The surface covered by this binder lay mostly on the loops of its target, a bacterial six-bladed beta-propeller. It offered exposed aromatic rings, a hydrophobic patch, scattered charges and backbone groups available for hydrogen bonding.

Target sequence: MSVIVGSGDCKYELVDSWPSMPRYWEFTIASDVYVNSKDEIHVFSRGLHPLTIWDKDGNFISSWGEGTFSNNEHGIYITKEDTIWLVDSWYHIATEHNPDGTLIRTIGNKLQPSETYNGLPFNMPTGLTISSKGDIFISDGYGNKRVHKFDSNGELIKSWGTFGDKESQFAIVHNLEFDSNDRLYVCDRENNRIQIFDDEGNYLEEWNDLLMPGDLWIKDDVVYVCEQTEAGGVSIWTTSGDLITRWNGDRGPGKGTVISGHGICVDSEGSIYVAELAPAARVQKFKKI

Starting design, a minibinder of 91 residues: MTLEELFEEAPEDLLDIAREILRETEELLDKSKDKTMSRQEIFRELQKLKDEVEKEMKEELEEDDDGNEIVKKLIEELLNYISEVMSELFP

The two are predicted to dock like this:
């Protein structure tokens, strides 16, 4: 029978047949997921096929990037022009690619972490997003505890953050995203919170009812969060910080539960895709009903 | 410069500190694999080690102006090693 999750106006049906994996392929560790303007779902994974592209029905379209990443592939951001930014934590870089995978540019220096703690450019960066003004924001969150703001040419404007649990401090800065008002939501994962900043890095507020928030997606003033613990799962919030619904993985890694959510996106029809680490090592599609 | 190269050139008193930090980091890795500590405890202990490296080696830098480059690189490599372990354990 079908698996239904969520509540109220936010109910979803698991699409059990998504995706149709090529023979002998597996994600191994699905780090992140993102959708482009054509509703093509991109999966960034720590396996033999690091970037794979799928349609909404689960059909394989293409893959690229084999042999070019560190095996600690972390974040995806796809621009409105459908160019693809990929964040590689162990290589300490963010790279922009054309849809066919050819490299456009790099921020950071491959295999060269920042020379000092909380220095520049990066020490194991995690995610990237772009403001409505075209400024590039990168969460630099494993080795460093910072968010960096770059201009559209990739030149550093400013950085903020230190280790801690106070305002503008971070434990692991795991991913980030802008809402439609250029408010920057930052997953401060090990502090079980999302901190919200303006596009100049000034602290605005925080939400403290999250459970290991790993990534988020914002669509039509709704905030979708994947939570990286079995008690967490997927949670859906208003931009005012009110919980709409949550479903979790308390009963193990069965289909429809989310136990190690690491990346999340929502397509134009409102369907949710969640990328999960081991042991689930999958991407699940939840169709809005 | 690699940790191996730094260990050949760094002052011996700093090497004793560095070896203890590496040993403690490896013990946390082992405790994570056999699950004798919770994930939150391991994360906080790794962060304590990073804070300790920064603090203790900073004091060494203030005492030895002429040797600062080797000490600075040792600090950076220890911090980077701890951060690599952290990223591996908390993907």
């Amino acid at each position: 029978m079908s698996v239904i999750v969520g509540s109220g106006d936010c109910k979803y049906e698991l699409v059990d047949s998504w995706p149709s994996m090529p023979r002998y392929w597996e994600f191994t560790i699905a780090s992140d997921v993102y959708v482009n303007s054509k509703d093509e779902i991109h999966v960034f994974s720590r396996g033999l096929h690091p970037l794979t592209i799928w349609d909404k029905d689960g059909n394989f379209i293409s893959s690229w990037g084999e042999g070019t990443f560190s095996n600690n592939e972390h974040g995806i951001y796809i621009t409105k022009e459908d160019t693809i930014w990929l964040v590689d934590s162990w290589y300490h870089i963010a790279t922009e690619h054309n849809p066919d995978g050819t490299l456009i540019r790099t921020i950071g220096n491959k295999l060269q972490p920042s020379e000092t703690y909380n220095g520049l450019p990066f020490n194991m960066p995690t995610g990237l997003t772009i403001s409505s003004k075209g400024d590039i924001f990168i969460s630099d969150g494993y080795g460093n505890k910072r968010v960096h703001k770059f201009d559209s040419n990739g030149e550093l404007i400013k950085s903020w953050g230190t280790f801690g649990d106070k305002e503008s401090q971070f434990a692991i800065v795991h991913n980030l995203e802008f809402d439609s008002n250029d408010r920057l939501y930052v997953c401060d994962r090990e502090n079980n919170r999302i901190q919200i900043f303006d596009d100049e890095g000034n602290y605005l507020e925080e939400w403290n009812d999250l459970l290991m928030p790993g990534d988020l997606w914002i669509k039509d003033d709704v905030v979708y969060v994947c939570e990286q613990t079995e008690a967490g799962g997927v949670s859906i919030w208003t931009t005012s910080g009110d919980l709409i619904t949550r479903w979790n993985g308390d009963r193990g890694p069965g289909k429809g539960t989310v136990i190690s959510g690491h990346g999340i996106c929502v397509d134009s029809e409102g369907s949710i895709y969640v990328a999960e680490l081991a042991p689930a090592a999958r991407v699940q599609k939840f169709k809005k009903i | 410069m690699t940790l191996e190269e730094l260990f050949e050139e760094a002052p011996e008193d700093l090497l004793d500190i560095a070896r203890e930090i590496l040993r403690e980091t490896e013990e946390l890795l082992d405790k994570s694999k056999d699950k004798t500590m919770s994930r939150q405890e391991i994360f906080r202990e790794l962060q304590k080690l990073k804070d300790e490296v920064e603090k203790e080696m900073k004091e060494e830098l203030e005492e030895d102006d002429d040797g600062n480059e080797i000490v600075k690189k040792l600090i950076e490599e220890l911090l980077n090693y701890i951060s690599e372990v952290m990223s591996e354990l908390f993907p």

The binder approached with two helices and its tail. On helix 3, Phe43 rested against the target's Phe163, Ala171, Ile172 and Glu190, while Gln47 and Lys50 met neighboring parts of the surface. Helix 4 crossed the target's Pro113, Met124, Trp90 and Tyr142. In the tail, the binder's Phe90 and Pro91 made hydrogen bonds through their backbone.

Every structure and outcome here reflects a computational prediction of the interface, not a laboratory measurement. Each candidate was made from, and compared with, the best design so far, called the incumbent.

## Candidate 1: position 83

Leucine in place of Ser83 yielded a binder predicted to grip the target about as firmly as the incumbent. On helix 4, the serine had rested against the target's Met124, whereas the longer leucine reached the target's Trp90. Elsewhere, the binder's Asn80 lost its hydrogen bond to target Asn123, and its Glu84 left target Met124. New hydrophobic packing may have offset these losses, and the starting design remained the incumbent.

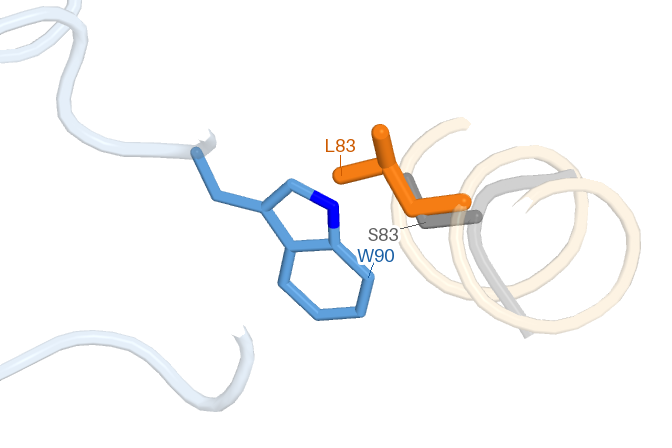
Leucine in place of Ser83 is shown with target Trp90, the old binder laid onto the new pose, with the old side chain gray, the new one orange and the target blue. Throughout, dashed lines are the polar contacts of just the one model drawn; the text counts only contacts that most of the models share.

## Candidate 2: positions 76 and 80

With lysine in place of Glu76 and valine in place of Asn80, the modelled grip was about the same. The glutamate had only grazed target Glu115, but the asparagine had touched target Pro113 and hydrogen-bonded to target Asn123. Neither replacement kept a steady contact, which suggested that this stretch of helix 4 contributed little. Neither mutation was kept.

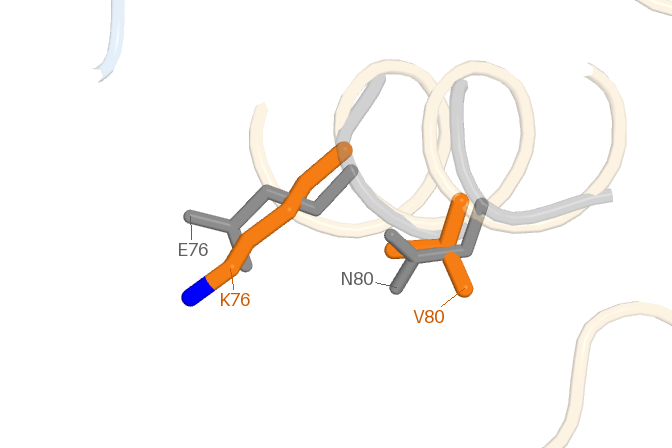
Lysine in place of Glu76 and valine in place of Asn80 appear with the old binder laid onto the new pose and no target residue close enough to draw.

## Candidate 3: position 84

Engineered into the incumbent, proline in place of Glu84 loosened predicted binding. The glutamate had leaned on target Met124, and the mutant could not be placed reliably on the target. Proline lacks the backbone amide hydrogen that a helix needs, so it probably distorted helix 4. The mutation was dropped.

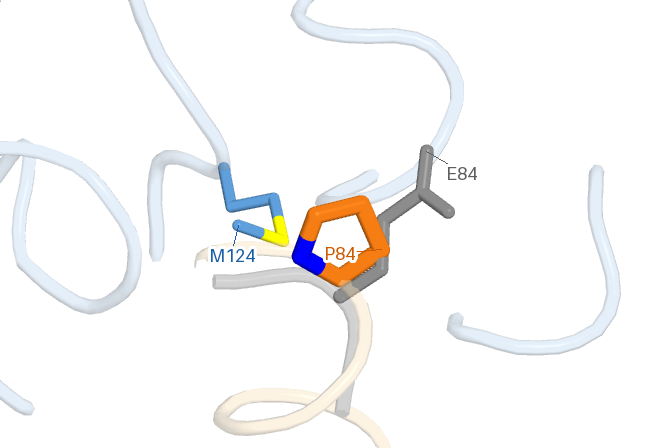
Proline in place of Glu84 is shown beside target Met124.

## Candidate 4: position 83

Tryptophan in place of Ser83 yielded a binder expected to grip less firmly than the incumbent, and it was set aside. Serine had fitted against target Met124, but no dependable pose emerged with tryptophan. Since leucine had been tolerated, the site seemed to have room for a medium side chain but not for a rigid double ring.

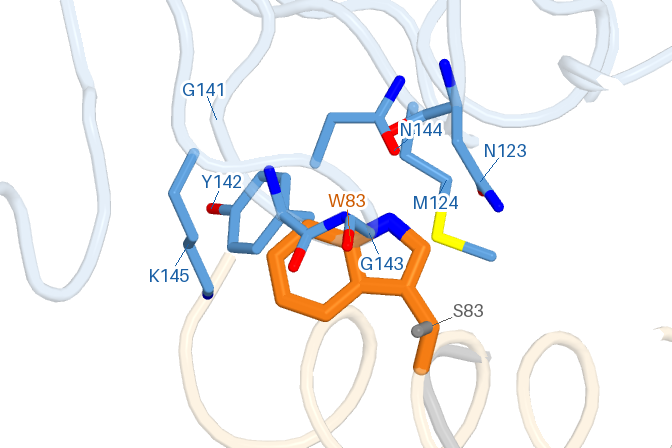
Tryptophan in place of Ser83, laid onto the earlier pose, is shown among target residues including Asn123, Met124, Tyr142 and Gly143.

## Candidate 5: position 50

With histidine in place of Lys50, the binder was predicted to hold about as well. On helix 3, the lysine had lain against target Tyr117 and hydrogen-bonded to the backbone of target Gly143, but it also sat near the like charge of target Lys145. Histidine touched target Phe163 instead, and the binder's Ser83 left target Met124. Relief from repulsion may have balanced the lost contacts. The incumbent stood.

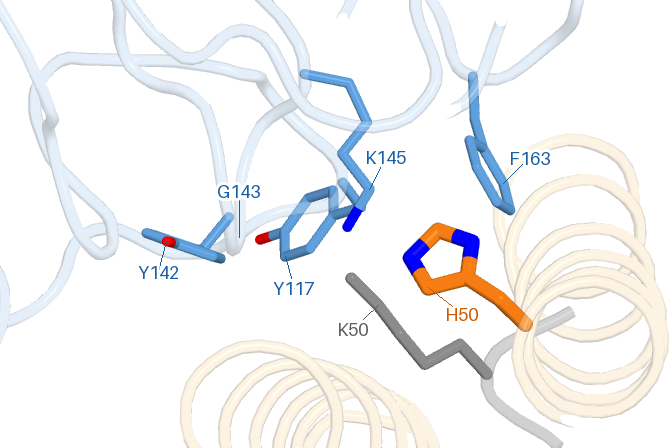
Histidine in place of Lys50 is shown with target Tyr117, Tyr142, Gly143, Lys145 and Phe163.

## Candidate 6: position 91

Introducing isoleucine in place of Pro91 weakened computed binding. This terminal proline had nestled against target Leu277 while its backbone hydrogen-bonded to target Arg189 and Gln228. The mutant had no trustworthy pose and was discarded. Isoleucine is also hydrophobic, so the missing feature may have been the compact ring that restrained the backbone.

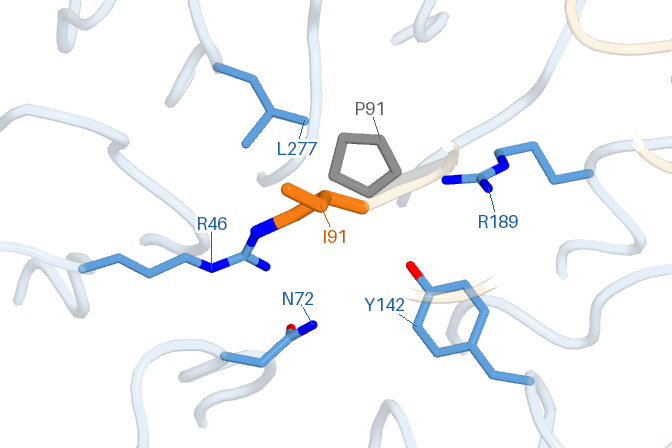
Isoleucine in place of Pro91 is shown with target Arg46, Asn72, Tyr142, Arg189 and Leu277.

## Candidate 7: positions 43 and 90

Proline in place of Phe43, together with arginine in place of Phe90, yielded a weaker predicted grip. Phe43 had covered the patch around target Phe163, and the backbone of Phe90 had bonded to target Tyr142 and Arg189. The candidate's placement was uncertain, and it was not kept. Lost aromatic packing, a disturbed helix 3 or a positive charge near target Arg189 could each have been responsible.

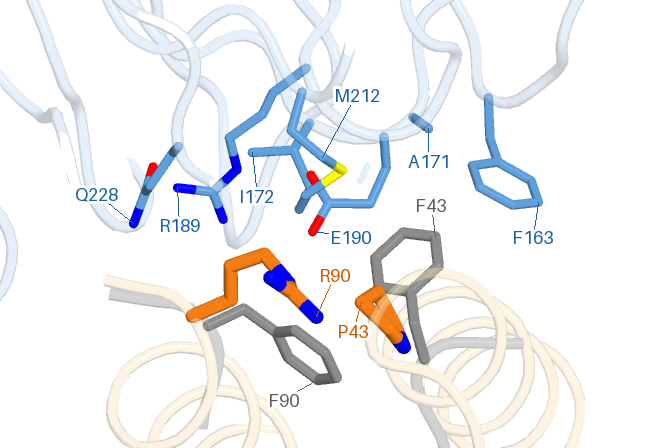
Proline in place of Phe43 and arginine in place of Phe90 appear with target residues including Phe163, Ile172, Arg189 and Glu190.

## Candidate 8: position 47

With isoleucine in place of Gln47, the binder was modelled as gripping worse, so the incumbent stayed. The glutamine, on helix 3, had touched target Phe163, and the mutant gave no reliable contacts to compare. A branched, nonpolar side chain may have been poorly suited to a site that also bordered the charged target Lys145.

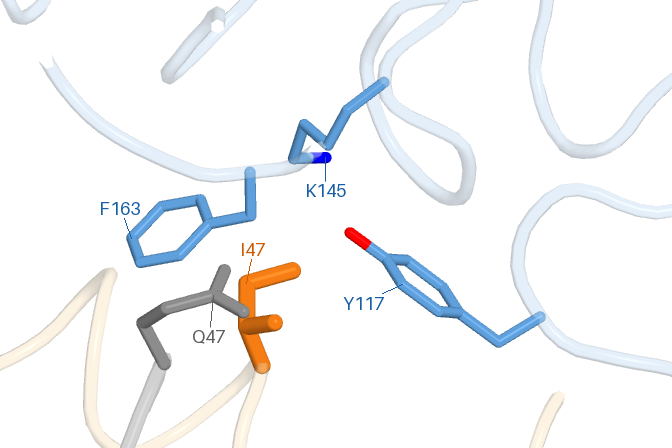
Isoleucine in place of Gln47 is shown with target Tyr117, Lys145 and Phe163.

## Candidate 9: positions 79 and 91

Built into the incumbent, glutamate in place of Leu79 and leucine in place of Pro91 loosened predicted binding. Leu79, on helix 4, had only brushed target Tyr117, whereas Pro91 had seated the tail against target Leu277. No convincing pose emerged, and both mutations were dropped. The result echoed the earlier loss of this proline, although the new charge at position 79 could also have contributed.

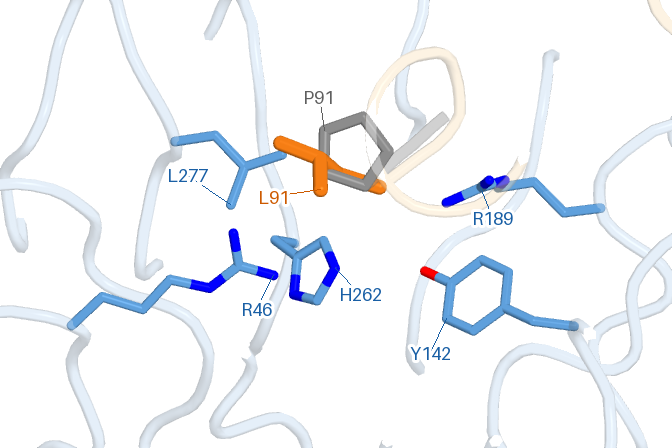
Leucine in place of Pro91 is shown with target Arg46, Tyr142, Arg189, His262 and Leu277.

## Candidate 10: position 47

Glutamate in place of Gln47 yielded a binder predicted to grip far more firmly than the incumbent. Being nearly the same shape as glutamine, it kept the contact with target Phe163, and its negative charge added a salt bridge to target Lys145. The binder's Lys50 shifted its hydrogen bond from the backbone of target Gly143 to that of Tyr142, and its Ser83 slipped off target Met124.

Charge pairing, which neither glutamine nor isoleucine could offer, was the likeliest source of the gain. This candidate became the incumbent.

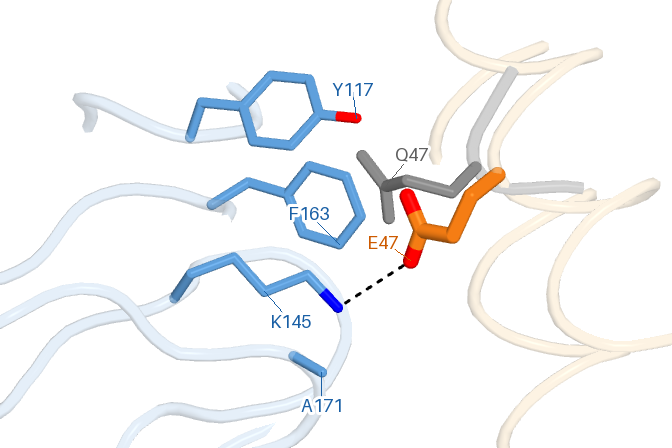
Glutamate in place of Gln47 is shown with target Tyr117, Lys145, Phe163 and Ala171.

## Candidate 11: position 90

With tyrosine in place of Phe90, the computed grip was about the same. The hydrogen bonds to target Tyr142 and Arg189 survived, as was reasonable for bonds made through the backbone. The binder's Arg39 lost a salt bridge to target Glu190 but also escaped the like charge of target Arg189, perhaps an even trade. Phenylalanine was retained.

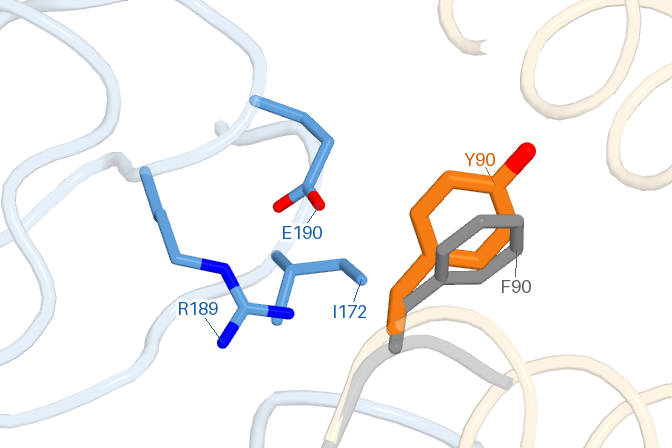
Tyrosine in place of Phe90 is shown with target Ile172, Arg189 and Glu190.

## Candidate 12: position 54

Engineered into the incumbent, leucine in place of Glu54 tightened predicted binding. Both side chains lay against target Tyr117 from helix 3, so no new partner explained the gain. A nonpolar leucine probably made a better cover for the aromatic ring than a carboxylate, which is costly to shield from water. The new incumbent carried Leu54 alongside Glu47.

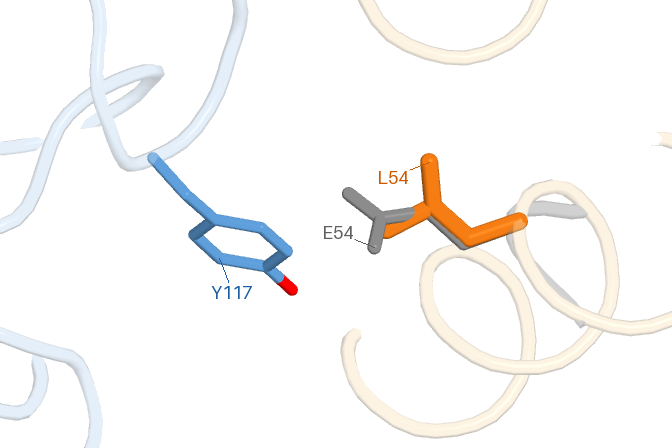
Leucine in place of Glu54 is shown beside target Tyr117.

## Candidate 13: positions 43 and 88

Glutamine in place of Phe43 and isoleucine in place of Glu88 yielded a binder expected to grip far less firmly. Glutamine touched target Ala171 and hydrogen-bonded to its backbone, but gave up the ring's contacts with target Phe163, Ile172 and Glu190. On helix 4, position 88 met target Trp90 both before and after. Losing the ring was therefore the more plausible cause, though neither mutation was tested alone. Both were rejected.

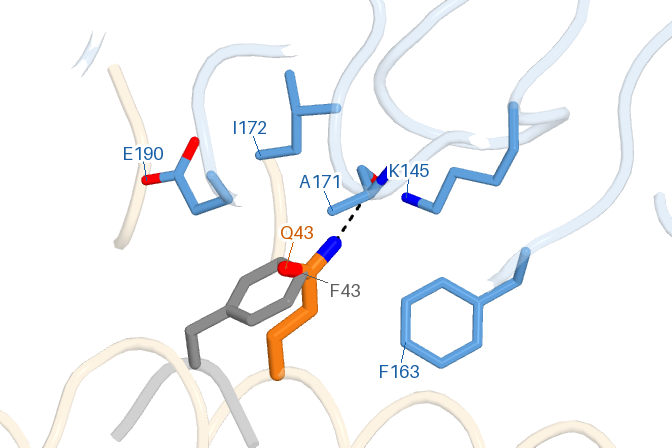
Glutamine in place of Phe43 is shown with target Lys145, Phe163, Ala171, Ile172 and Glu190.

## Candidate 14: positions 50 and 84

With arginine in place of both Lys50 and Glu84, the modelled grip was far worse, and the incumbent stood. Arg50 stayed on target Tyr117 and bonded to the backbones of target Tyr142 and Gly143, still close to target Lys145. Arg84 pressed against target Trp90 and Met124, which glutamate had only skimmed, and the binder's Ser83 also regained that methionine.

However, the binder's Glu47 lost a hydrogen bond to target Tyr117, and its Leu79 left target Thr116. These contacts did not readily explain so large a drop. Added bulk and a more positive interface were possible causes.

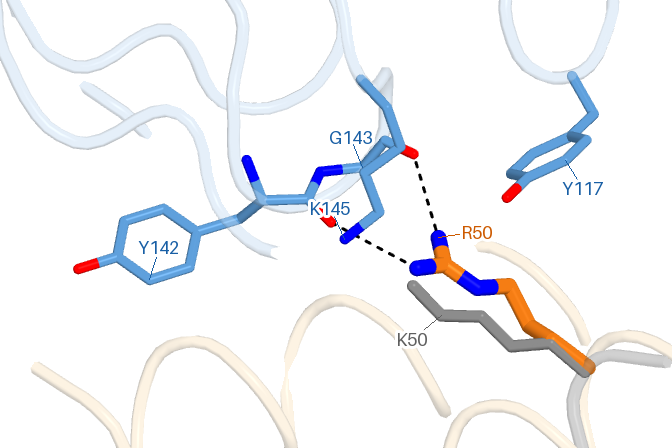
Arginine in place of Lys50 is shown with target Tyr117, Tyr142, Gly143 and Lys145.

## Candidate 15: positions 83 and 86

Introduced together, asparagine in place of Ser83 and isoleucine in place of Met86 tightened computed binding. In the incumbent, both helix 4 positions had made only glancing contact. Asn83 now hydrogen-bonded to target Thr116 and rested on target Met124, while Ile86 settled against target Tyr142.

This closer fit apparently outweighed two losses: the binder's Arg39 left target Met212, and its Asn80 no longer bonded to target Asn123. Neither mutation could be credited alone, and both passed into the new incumbent.

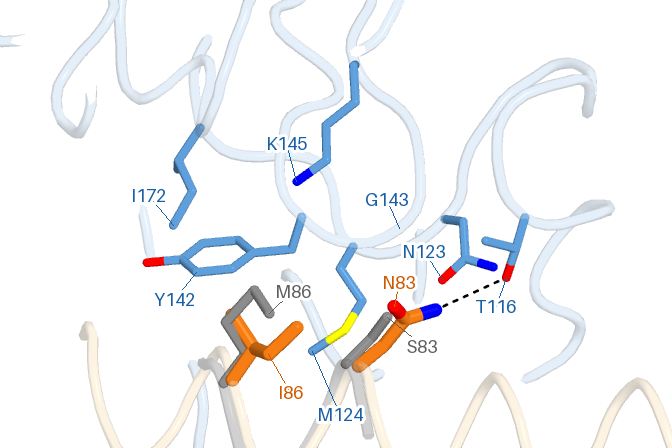
Asparagine in place of Ser83 and isoleucine in place of Met86 appear with target residues including Thr116, Met124 and Tyr142.

## Candidate 16: position 90

Tyrosine in place of Phe90, tried in this newer incumbent, yielded a binder predicted to grip about as firmly. Its backbone again bonded to target Tyr142 and Arg189, although the binder's Lys50 lost its bond to the backbone of target Tyr142. The added hydroxyl seemed to offer nothing useful, and the mutation was not kept.

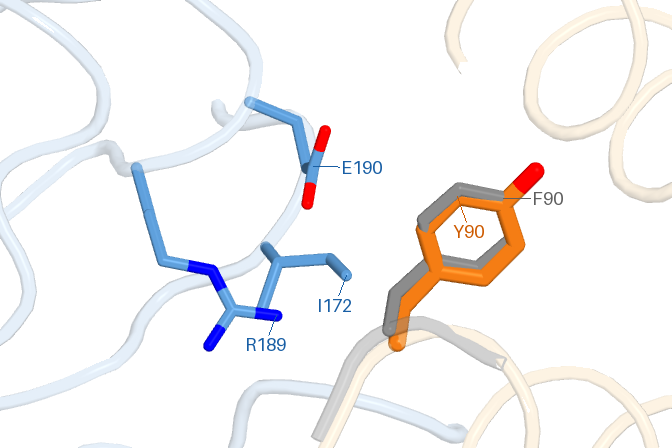
Tyrosine in place of Phe90 appears beside target Ile172, Arg189 and Glu190.

## The design and its target

The best design was candidate 15, which carried Glu47, Leu54, Asn83 and Ile86. It was predicted to bind far better than the starting design, and its interface was modelled with confidence.

Final sequence: MTLEELFEEAPEDLLDIAREILRETEELLDKSKDKTMSRQEIFRELEKLKDEVLKEMKEELEEDDDGNEIVKKLIEELLNYINEVISELFP

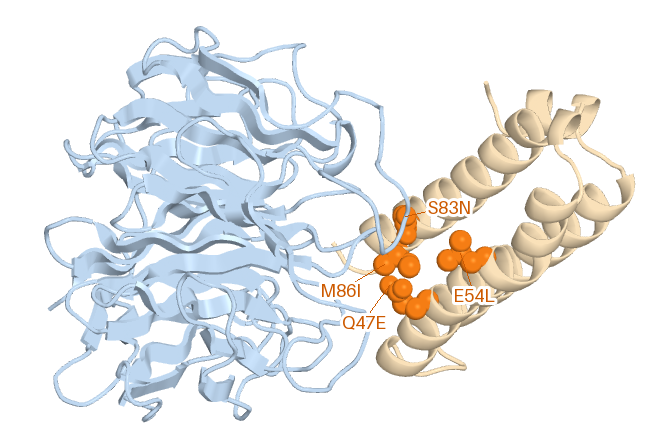
The whole final complex is shown with the target pale blue, the binder pale orange and the side chains that differ from the start as orange spheres.

On the binder's helix 3, the predictions favored an aromatic ring at position 43 over the patch around target Phe163, a negative charge at 47 facing target Lys145, and a nonpolar side chain at 54 against target Tyr117. On helix 4, they favored a modest hydrogen-bonding residue at 83, reaching target Thr116, paired with a hydrophobic one at 86 on target Tyr142. The binder's Ser87 hydrogen-bonded to target Trp90 but was never varied. In the tail, either phenylalanine or tyrosine served at 90, and proline was preferred at 91, with backbone groups holding target Tyr142, Arg189 and Gln228.

The predictions disfavored proline within the interface helices, tryptophan at 83, isoleucine at 47 and branched aliphatic replacements for Pro91. Arginines at 50 and 84 together fared poorly, as did both candidates that removed Phe43, although each of those carried a second mutation. Overall, the predictions favored keeping the aromatic anchor and the tail intact while matching nearby side chains to the charge and shape of the target's loops.